# Editing a minibinder against LAMTOR5

The starting design is a 91-residue minibinder that lays its first helix across a helix of the target and pairs its third strand with a target strand. That target is late endosomal/lysosomal adaptor and MAPK and MTOR activator 5 (LAMTOR5) from Sciaroidea.

Target sequence: MEQDIDNVLKGIMSSSTTVGCLVANNQGLCIEKRGDISPNTAGLATAILCQASKLEPNSNAPIVALETGKKTCLIHKHGITGVVYKEVAKQGAR

Starting design: MSSEKPLIRIYVVTDDDSEEDVDLDDYLDDARKRILRELLDIIIRFAEENGFKPVRIVVRDRSKDGKGYKELVIEFDPNVDVKELLELLEQ

Predicted starting complex, target first:
């Protein structure tokens, strides 16, 4: 699992708009992370998925995107929780 | 005035990018209000932790593989005090 996770995270980080990513277990603990993302994000992302699932109870594992004008945080669960943090205007080192 | 200044807007986006507003009086029963309040509280903590204040939350149903999928979208006015948002949900 860790080797598969590492390969997936490397693939995700290869995108020029991705500034960070992480994987969390079902208890909200960060298993692995890459790039510019706080490990405390793991617990918050897990909690966000929990509440989002209650809003759509017929959806077993929704994908949640948190968006600003410049940044997007993608959160989803496929066995474990994955988080991808993207910036729209990466050329300016933002 | 409704497009610029609603404190919370909830709508559905379908796979053809059409938007349909959710009737808030029908959607936000007491249970959903509690769930949305809790979600916003977590998002406040997220903003404090990451310096990242979202203005839009998209919840995508994964059960439909490209066939009639929908996204539930919850948008917030980015200039509104989060405490005002929480107070709206307490009514």
């Amino acid at each position: 699992m860790e080797q598969d996770i590492d390969n997936v995270l490397k693939g995700i980080m290869s995108s020029s708009t991705t500034v960070g990513c992480l994987v969390a277990n079902n208890q909200g603990l960060c298993i692995e992370k890459r790039g510019d993302i706080s490990p405390n994000t793991a617990g918050l992302a897990t909690a966000i998925l929990c509440q989002a699932s209650k809003l759509e109870p017929n959806s077993n594992a929704p994908i949640v995107a948190l968006e600003t004008g410049k940044k997007t945080c993608l959160i989803h669960k496929h066995g474990i929780t994955g988080v991808v943090y993207k910036e729209v205007a990466k050329q300016g080192a933002r | 005035m409704s497009s610029e200044k609603p404190l919370i807007r909830i709508y559905v986006v379908t796979d053809d990018d059409s938007e349909e507003d959710v009737d808030l009086d029908d959607y936000l029963d007491d249970a959903r209000k509690r769930i949305l309040r809790e979600l916003l509280d977590i998002i406040i903590r997220f903003a404090e932790e990451n310096g990242f204040k979202p203005v839009r939350i998209v919840v995508r149903d994964r059960s439909k593989d490209g066939k009639g999928y929908k996204e539930l979208v919850i948008e917030f006015d980015p200039n509104v005090d989060v405490k005002e948002l929480l107070e709206l949900l307490e009514q």

On the binder's first helix, Ile35, Leu39, Ile42, Ile43 and Phe46 cover a largely nonpolar target surface that includes Leu44, Ile48, Leu55 and Leu66. The binder's third strand makes backbone hydrogen bonds to target Ile63, Ala65 and Glu67.

All structures and binding changes here are computed, and none has been checked by experiment. Every edit is to the binder, and each design is built from and compared with the incumbent, the best design so far.

## p.Arg60His and p.Ile74Asp

What follows from histidine in the third strand and aspartate in the fourth? The predicted effect is strongly negative. Binder Arg60 lies against target Ile63 and bonds to its backbone, while Ile74 has no lasting target contact. The edited binder cannot be placed reliably, so its contacts offer no explanation. A charge replacing nonpolar Ile74 might disturb the fold.

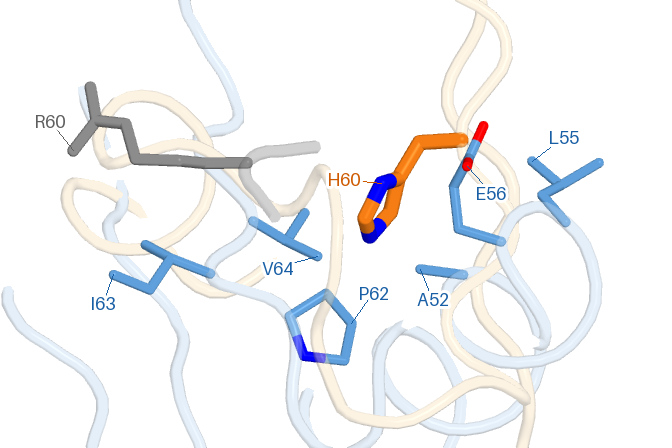
p.Arg60His, overlaid on the earlier pose near target Pro62, Ile63 and Val64, with the old side chain gray, the new one orange and target residues blue. Here and below, any dashes link polar atoms that lie close in one sampled model; the discussion ignores those that don't recur across predictions.

## p.Val55Arg and p.Arg56Lys

How do these third-strand edits fare? The design scores about level with the incumbent. Both positions keep their backbone bonds to target Glu67, although Arg55 loses valine's contact with target Thr68 and Lys56 lacks arginine's salt bridge to Glu67. The backbone pairing probably matters more than these side chains.

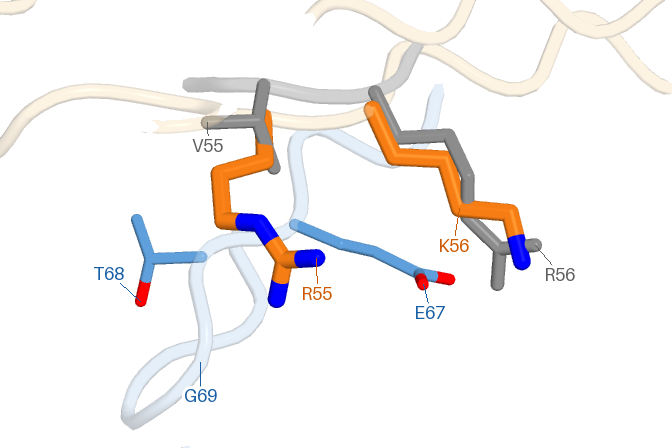
p.Val55Arg and p.Arg56Lys beside target Glu67, Thr68 and Gly69.

## p.Ile35Gln and p.Glu38Lys

What do glutamine and lysine do in the first helix? Predicted affinity falls sharply. Binder Ile35 touches target Lys54 and Leu55, whereas Gln35 keeps only Lys54. Lys38 merely grazes target Gln51, where Glu38 rests. Uncovering nonpolar Leu55 may be costly, as may a positive charge near Lys54, but the two edits cannot be separated.

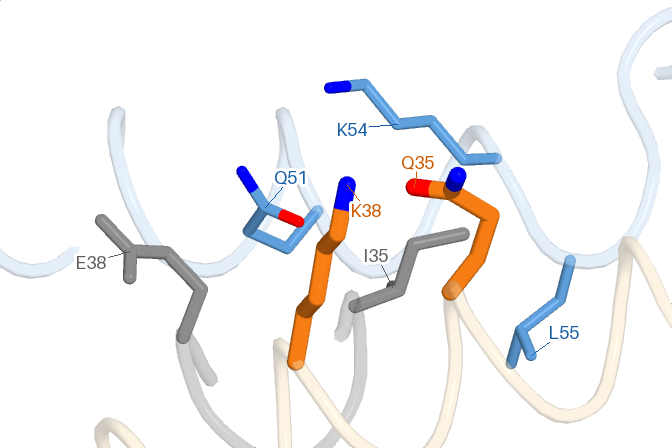
p.Ile35Gln and p.Glu38Lys with target Gln51, Lys54 and Leu55.

## p.Val59Ile and p.Arg60Glu

What comes of a larger side chain and a charge reversal in the third strand? The predicted effect is positive, and this design becomes the incumbent. Like valine, Ile59 only brushes the target, though Leu55 replaces Pro62 among its neighbors. Glu60 keeps arginine's backbone bond and contact with target Ile63. Elsewhere, binder Phe46 gains target Ala45 and binder Glu49 settles against target Ser38. A snugger overall fit is plausible, though neither edit can claim the credit alone.

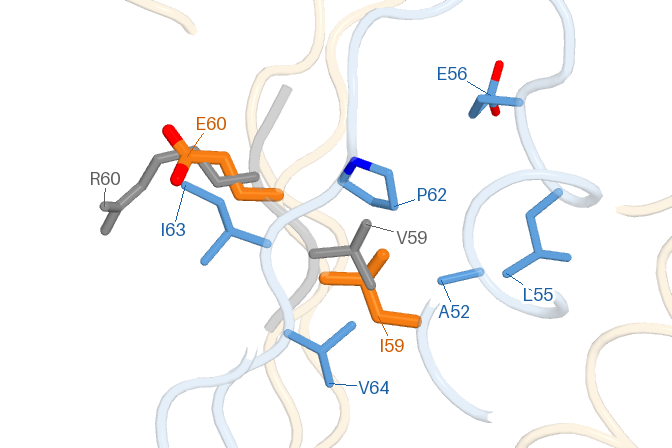
p.Val59Ile and p.Arg60Glu near target Ala52, Leu55, Ile63 and Val64.

## p.Tyr27Lys and p.Glu60Pro

How does a loop lysine combine with a strand proline? The design scores below the incumbent. Pro60 still touches target Ile63 but loses the backbone bond, consistent with proline having no amide hydrogen to donate. Lys27 gives up tyrosine's faint contact with target Glu56, and binder Asp61 also leaves that residue. Proline's rigid ring may distort the strand.

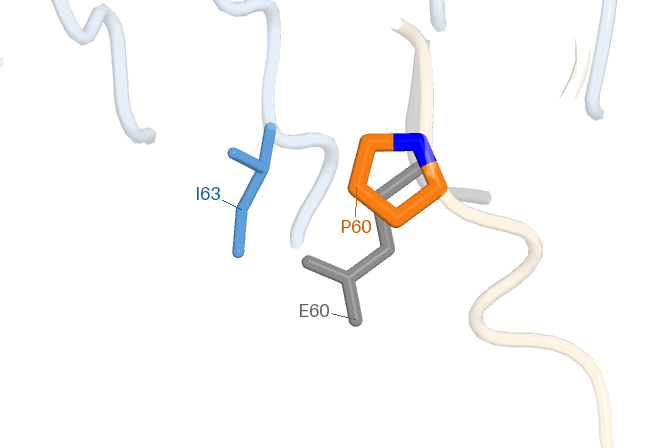
p.Glu60Pro next to target Ile63.

## p.Leu39Thr and p.Val58Ile

What if a helix side chain shrinks while a strand side chain grows? Predicted affinity is essentially unchanged. Binder Leu39 reaches target Ile48, Gln51 and Ala52, while Thr39 reaches only Ala52. Ile58 keeps the backbone bond to target Ala65 and also leans on it. Binder Leu36 picks up target Leu55, so new contacts may offset the losses.

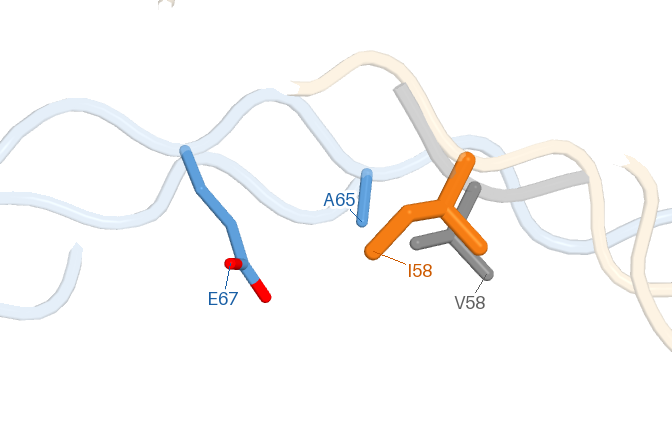
p.Val58Ile beside target Ala65 and Glu67.

## p.Leu39Ala and p.Ile43Ala

How does the first helix respond to two alanines? Predicted affinity falls. Ala39 retains only target Gln51, and Ala43 only target Leu66. Both lose target Ile48, as does binder Phe46. Since threonine at 39 is tolerated in the previous design, the cost more likely comes from position 43 or from the combined uncovering of Ile48.

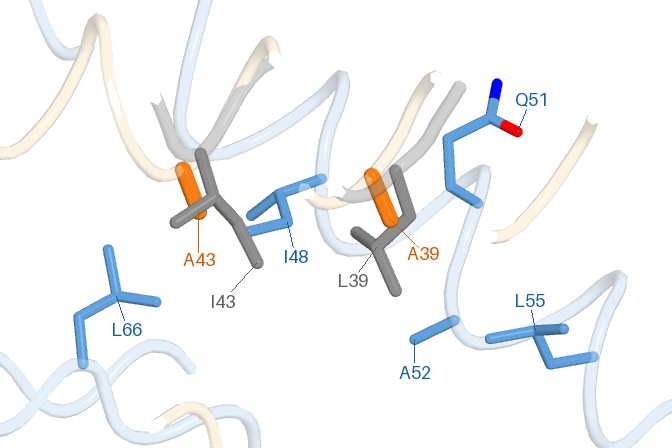
p.Leu39Ala and p.Ile43Ala facing target Ile48, Gln51, Ala52 and Leu66.

## p.Arg32Ile and p.Leu39Phe

What do these two nonpolar replacements bring to the first helix? The predicted effect is negative. In the incumbent, binder Arg32 lies against target Leu55, hydrogen-bonds to its backbone and forms a salt bridge with target Glu56. Ile32 does none of this. Phe39 keeps target Ile48 and Gln51 and trades Ala52 for Leu55, while binder Ile42 and Phe46 lose contacts. The missing arginine or the bulky ring could be responsible.

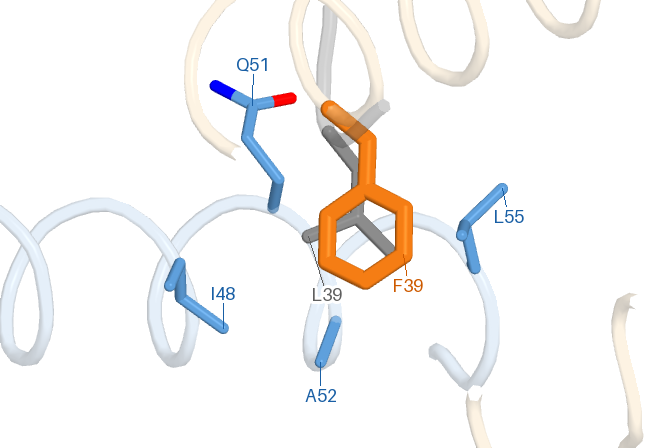
p.Leu39Phe among target Ile48, Gln51, Ala52 and Leu55.

## p.Val58Ile and p.Glu87Lys

What happens when isoleucine at 58 accompanies a charge reversal in the second helix? The design scores roughly the same as the incumbent. Ile58 keeps its backbone bond and adds contacts with target Ala65 and Glu67. Neither glutamate nor lysine at 87 engages the target steadily. The extra carbon at 58 appears to fit without adding much.

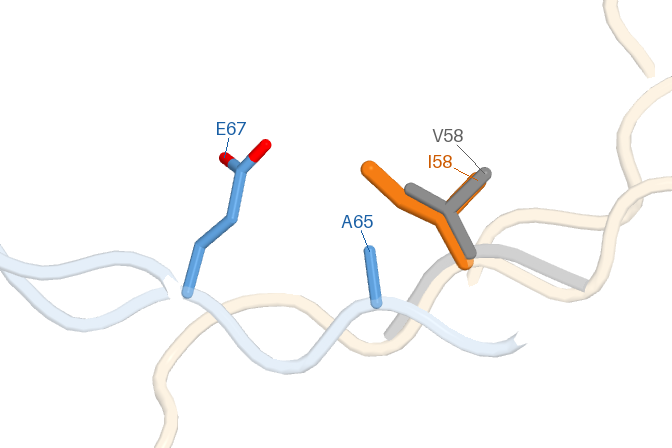
p.Val58Ile with target Ala65 and Glu67.

## p.Pro54Lys and p.Glu60Gln

What results from edits just before and within the third strand? The predicted effect is about neutral, although the binder sits differently. Pro54 only skims target Glu67 and Thr68, whereas Lys54 bonds to the backbone of Glu67. Gln60 loses the backbone bond to target Ile63 and hardly meets it. Pairing gained at one end may compensate for pairing lost at the other.

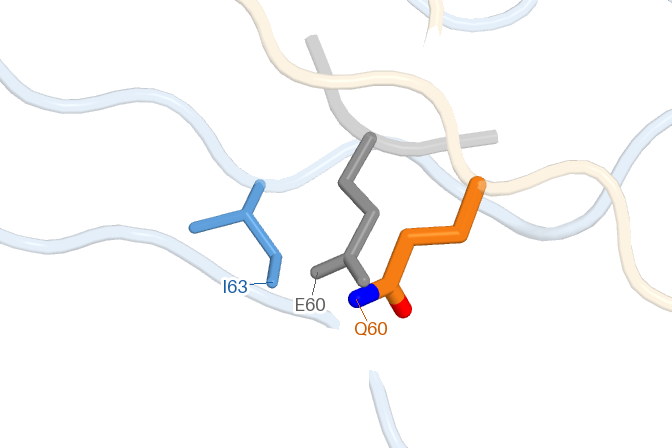
p.Glu60Gln near target Ile63, with the old binder overlaid on the new pose.

## p.Arg56Lys and p.Lys64Pro

How does lysine at 56 fare alongside a loop proline? Predicted affinity holds about steady. Lys56 again keeps the backbone bond and contact with target Glu67 without the salt bridge. Pro64 loses lysine's backbone bond to target Asn58. Neither lost interaction seems essential.

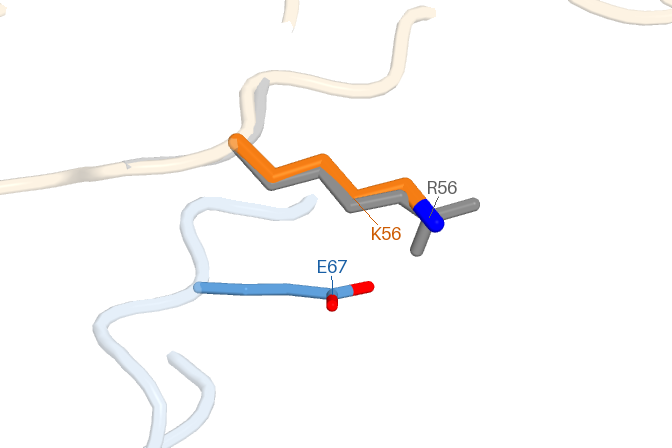
p.Arg56Lys against target Glu67.

## p.Asn50Glu and p.Asp61Glu

What do glutamates at the first helix's end and in the third strand do? The design scores below the incumbent. Binder Asn50 hydrogen-bonds to target Thr41, while Glu50 touches Thr41 and bonds to target Tyr85 instead. Asp61 contacts target Glu56 and Pro62 and bonds to Ser59, but Glu61 keeps only Glu56, a like charge. Those losses, or weakened contacts at binder Arg32 and Phe46, may outweigh the new bond.

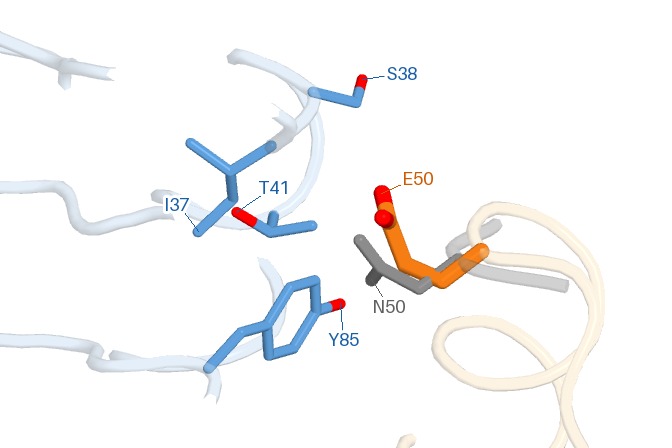
p.Asn50Glu near target Ile37, Ser38, Thr41 and Tyr85.

## p.Glu38Ser and p.Asn50Pro

How does the first helix take serine and proline? Predicted affinity falls. Ser38 still meets target Gln51, but Pro50 loses asparagine's bond to target Thr41 and finds no replacement. Nearby, binder Glu49 loses its bond to target Ser38, and binder Phe46 leaves target Ala45 and Ile75. Proline probably unsettles this end of the helix.

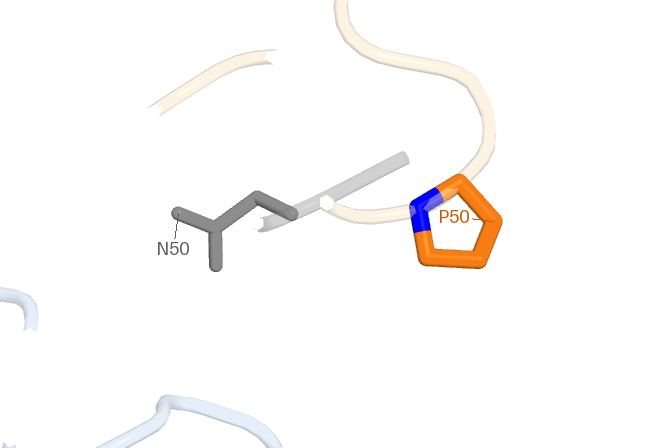
p.Asn50Pro, with the old binder overlaid on the new pose and no target residue close enough to draw.

## p.Arg32Glu and p.Leu36Gln

What follows from a charge reversal and a glutamine one helical turn apart? The predicted effect is strongly negative. Glu32 loses all of arginine's interactions with target Leu55 and Glu56, and Gln36 loses leucine's light touch on Leu55. The binder moves, and its Ile42 leaves target Leu44. Both replacements of Arg32 accompany a decline, suggesting that it matters, and repulsion from Glu56 could deepen this one.

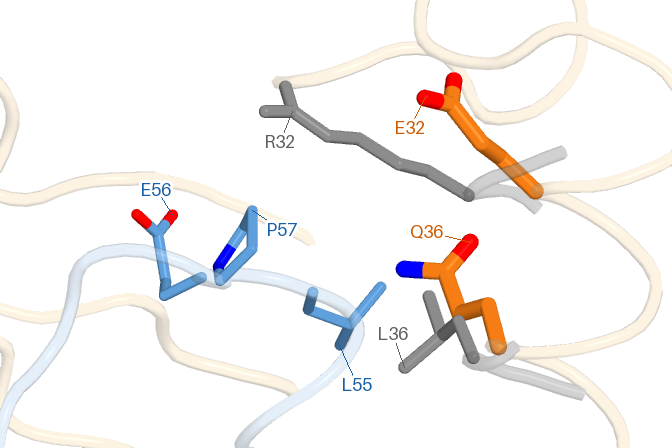
p.Arg32Glu and p.Leu36Gln near target Leu55, Glu56 and Pro57.

## p.Ile43Gln and p.Ser63Thr

What about glutamine in the first helix and threonine in a loop? The design scores below the incumbent. Binder Ile43 rests on target Ile48 and Leu66, and Gln43 holds neither. Position 63 only exchanges faint contacts, from target Glu56 and Asn58 to Ser59 and Asn60. Together with the alanine result, this suggests that position 43 needs nonpolar bulk.

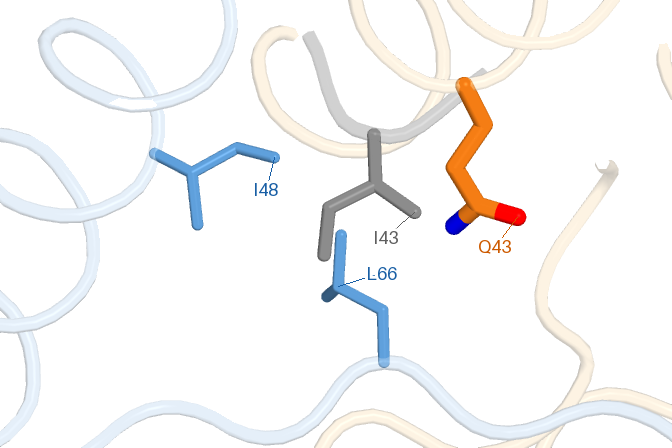
p.Ile43Gln opposite target Ile48 and Leu66.

## p.Asn50Met and p.Asp61Phe

What do methionine and phenylalanine do at positions 50 and 61? Predicted affinity rises, and this design becomes the incumbent. Met50 trades the bond to target Thr41 for contact with target Ile37, Thr41 and Tyr85. Phe61 gives up the bond to target Ser59 but spreads over target Leu55, Glu56, Ser59 and Pro62. Binder Arg62 also gains a backbone bond to target Asn60. Burying more nonpolar surface probably helps where the glutamates do not, though each edit's share is unknown.

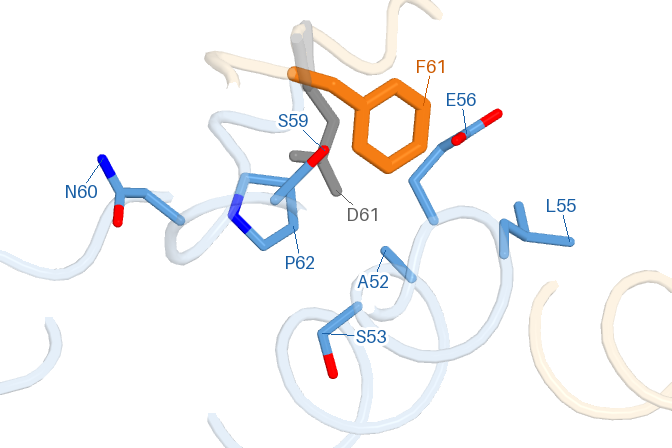
p.Asp61Phe among target Leu55, Glu56, Ser59 and Pro62.

## What the predictions favor

The best design overall carries p.Asn50Met, p.Val59Ile, p.Arg60Glu and p.Asp61Phe. It scores above the starting design, and its interface is modelled with confidence.

Final design: MSSEKPLIRIYVVTDDDSEEDVDLDDYLDDARKRILRELLDIIIRFAEEMGFKPVRIVIEFRSKDGKGYKELVIEFDPNVDVKELLELLEQ

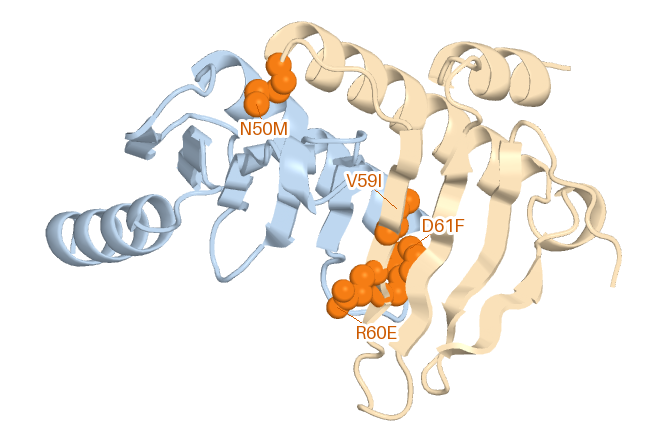
The whole final complex, with the target pale blue, the binder pale orange and side chains that differ from the start as orange spheres.

Because edits come in pairs, advice on single positions is inference. The predictions favor a nonpolar helix face, with binder Ile35 on target Leu55, and Ile43 and Phe46 over target Ile48 and Leu66. Binder Ile42 and Phe52 extend that face, although they and Phe46 are never edited. Position 39 can accept threonine. Arginine is favored at 32, beside target Leu55 and Glu56. Large nonpolar side chains are favored at 50, by target Ile37 and Tyr85, and at 61, by target Leu55 and Pro62.

Along the binder's third strand, the predictions favor keeping backbone pairing with the target's Ile63 to Glu67 stretch. Side chains at 55, 56 and 58 have some freedom, and Ile59 with Glu60 is a favorable pair.

The predictions argue against small or polar residues at 43, glutamine at 35 with lysine at 38, histidine at 60 with aspartate at 74, proline at 50 or 60, and an acidic side chain at 32 facing target Glu56.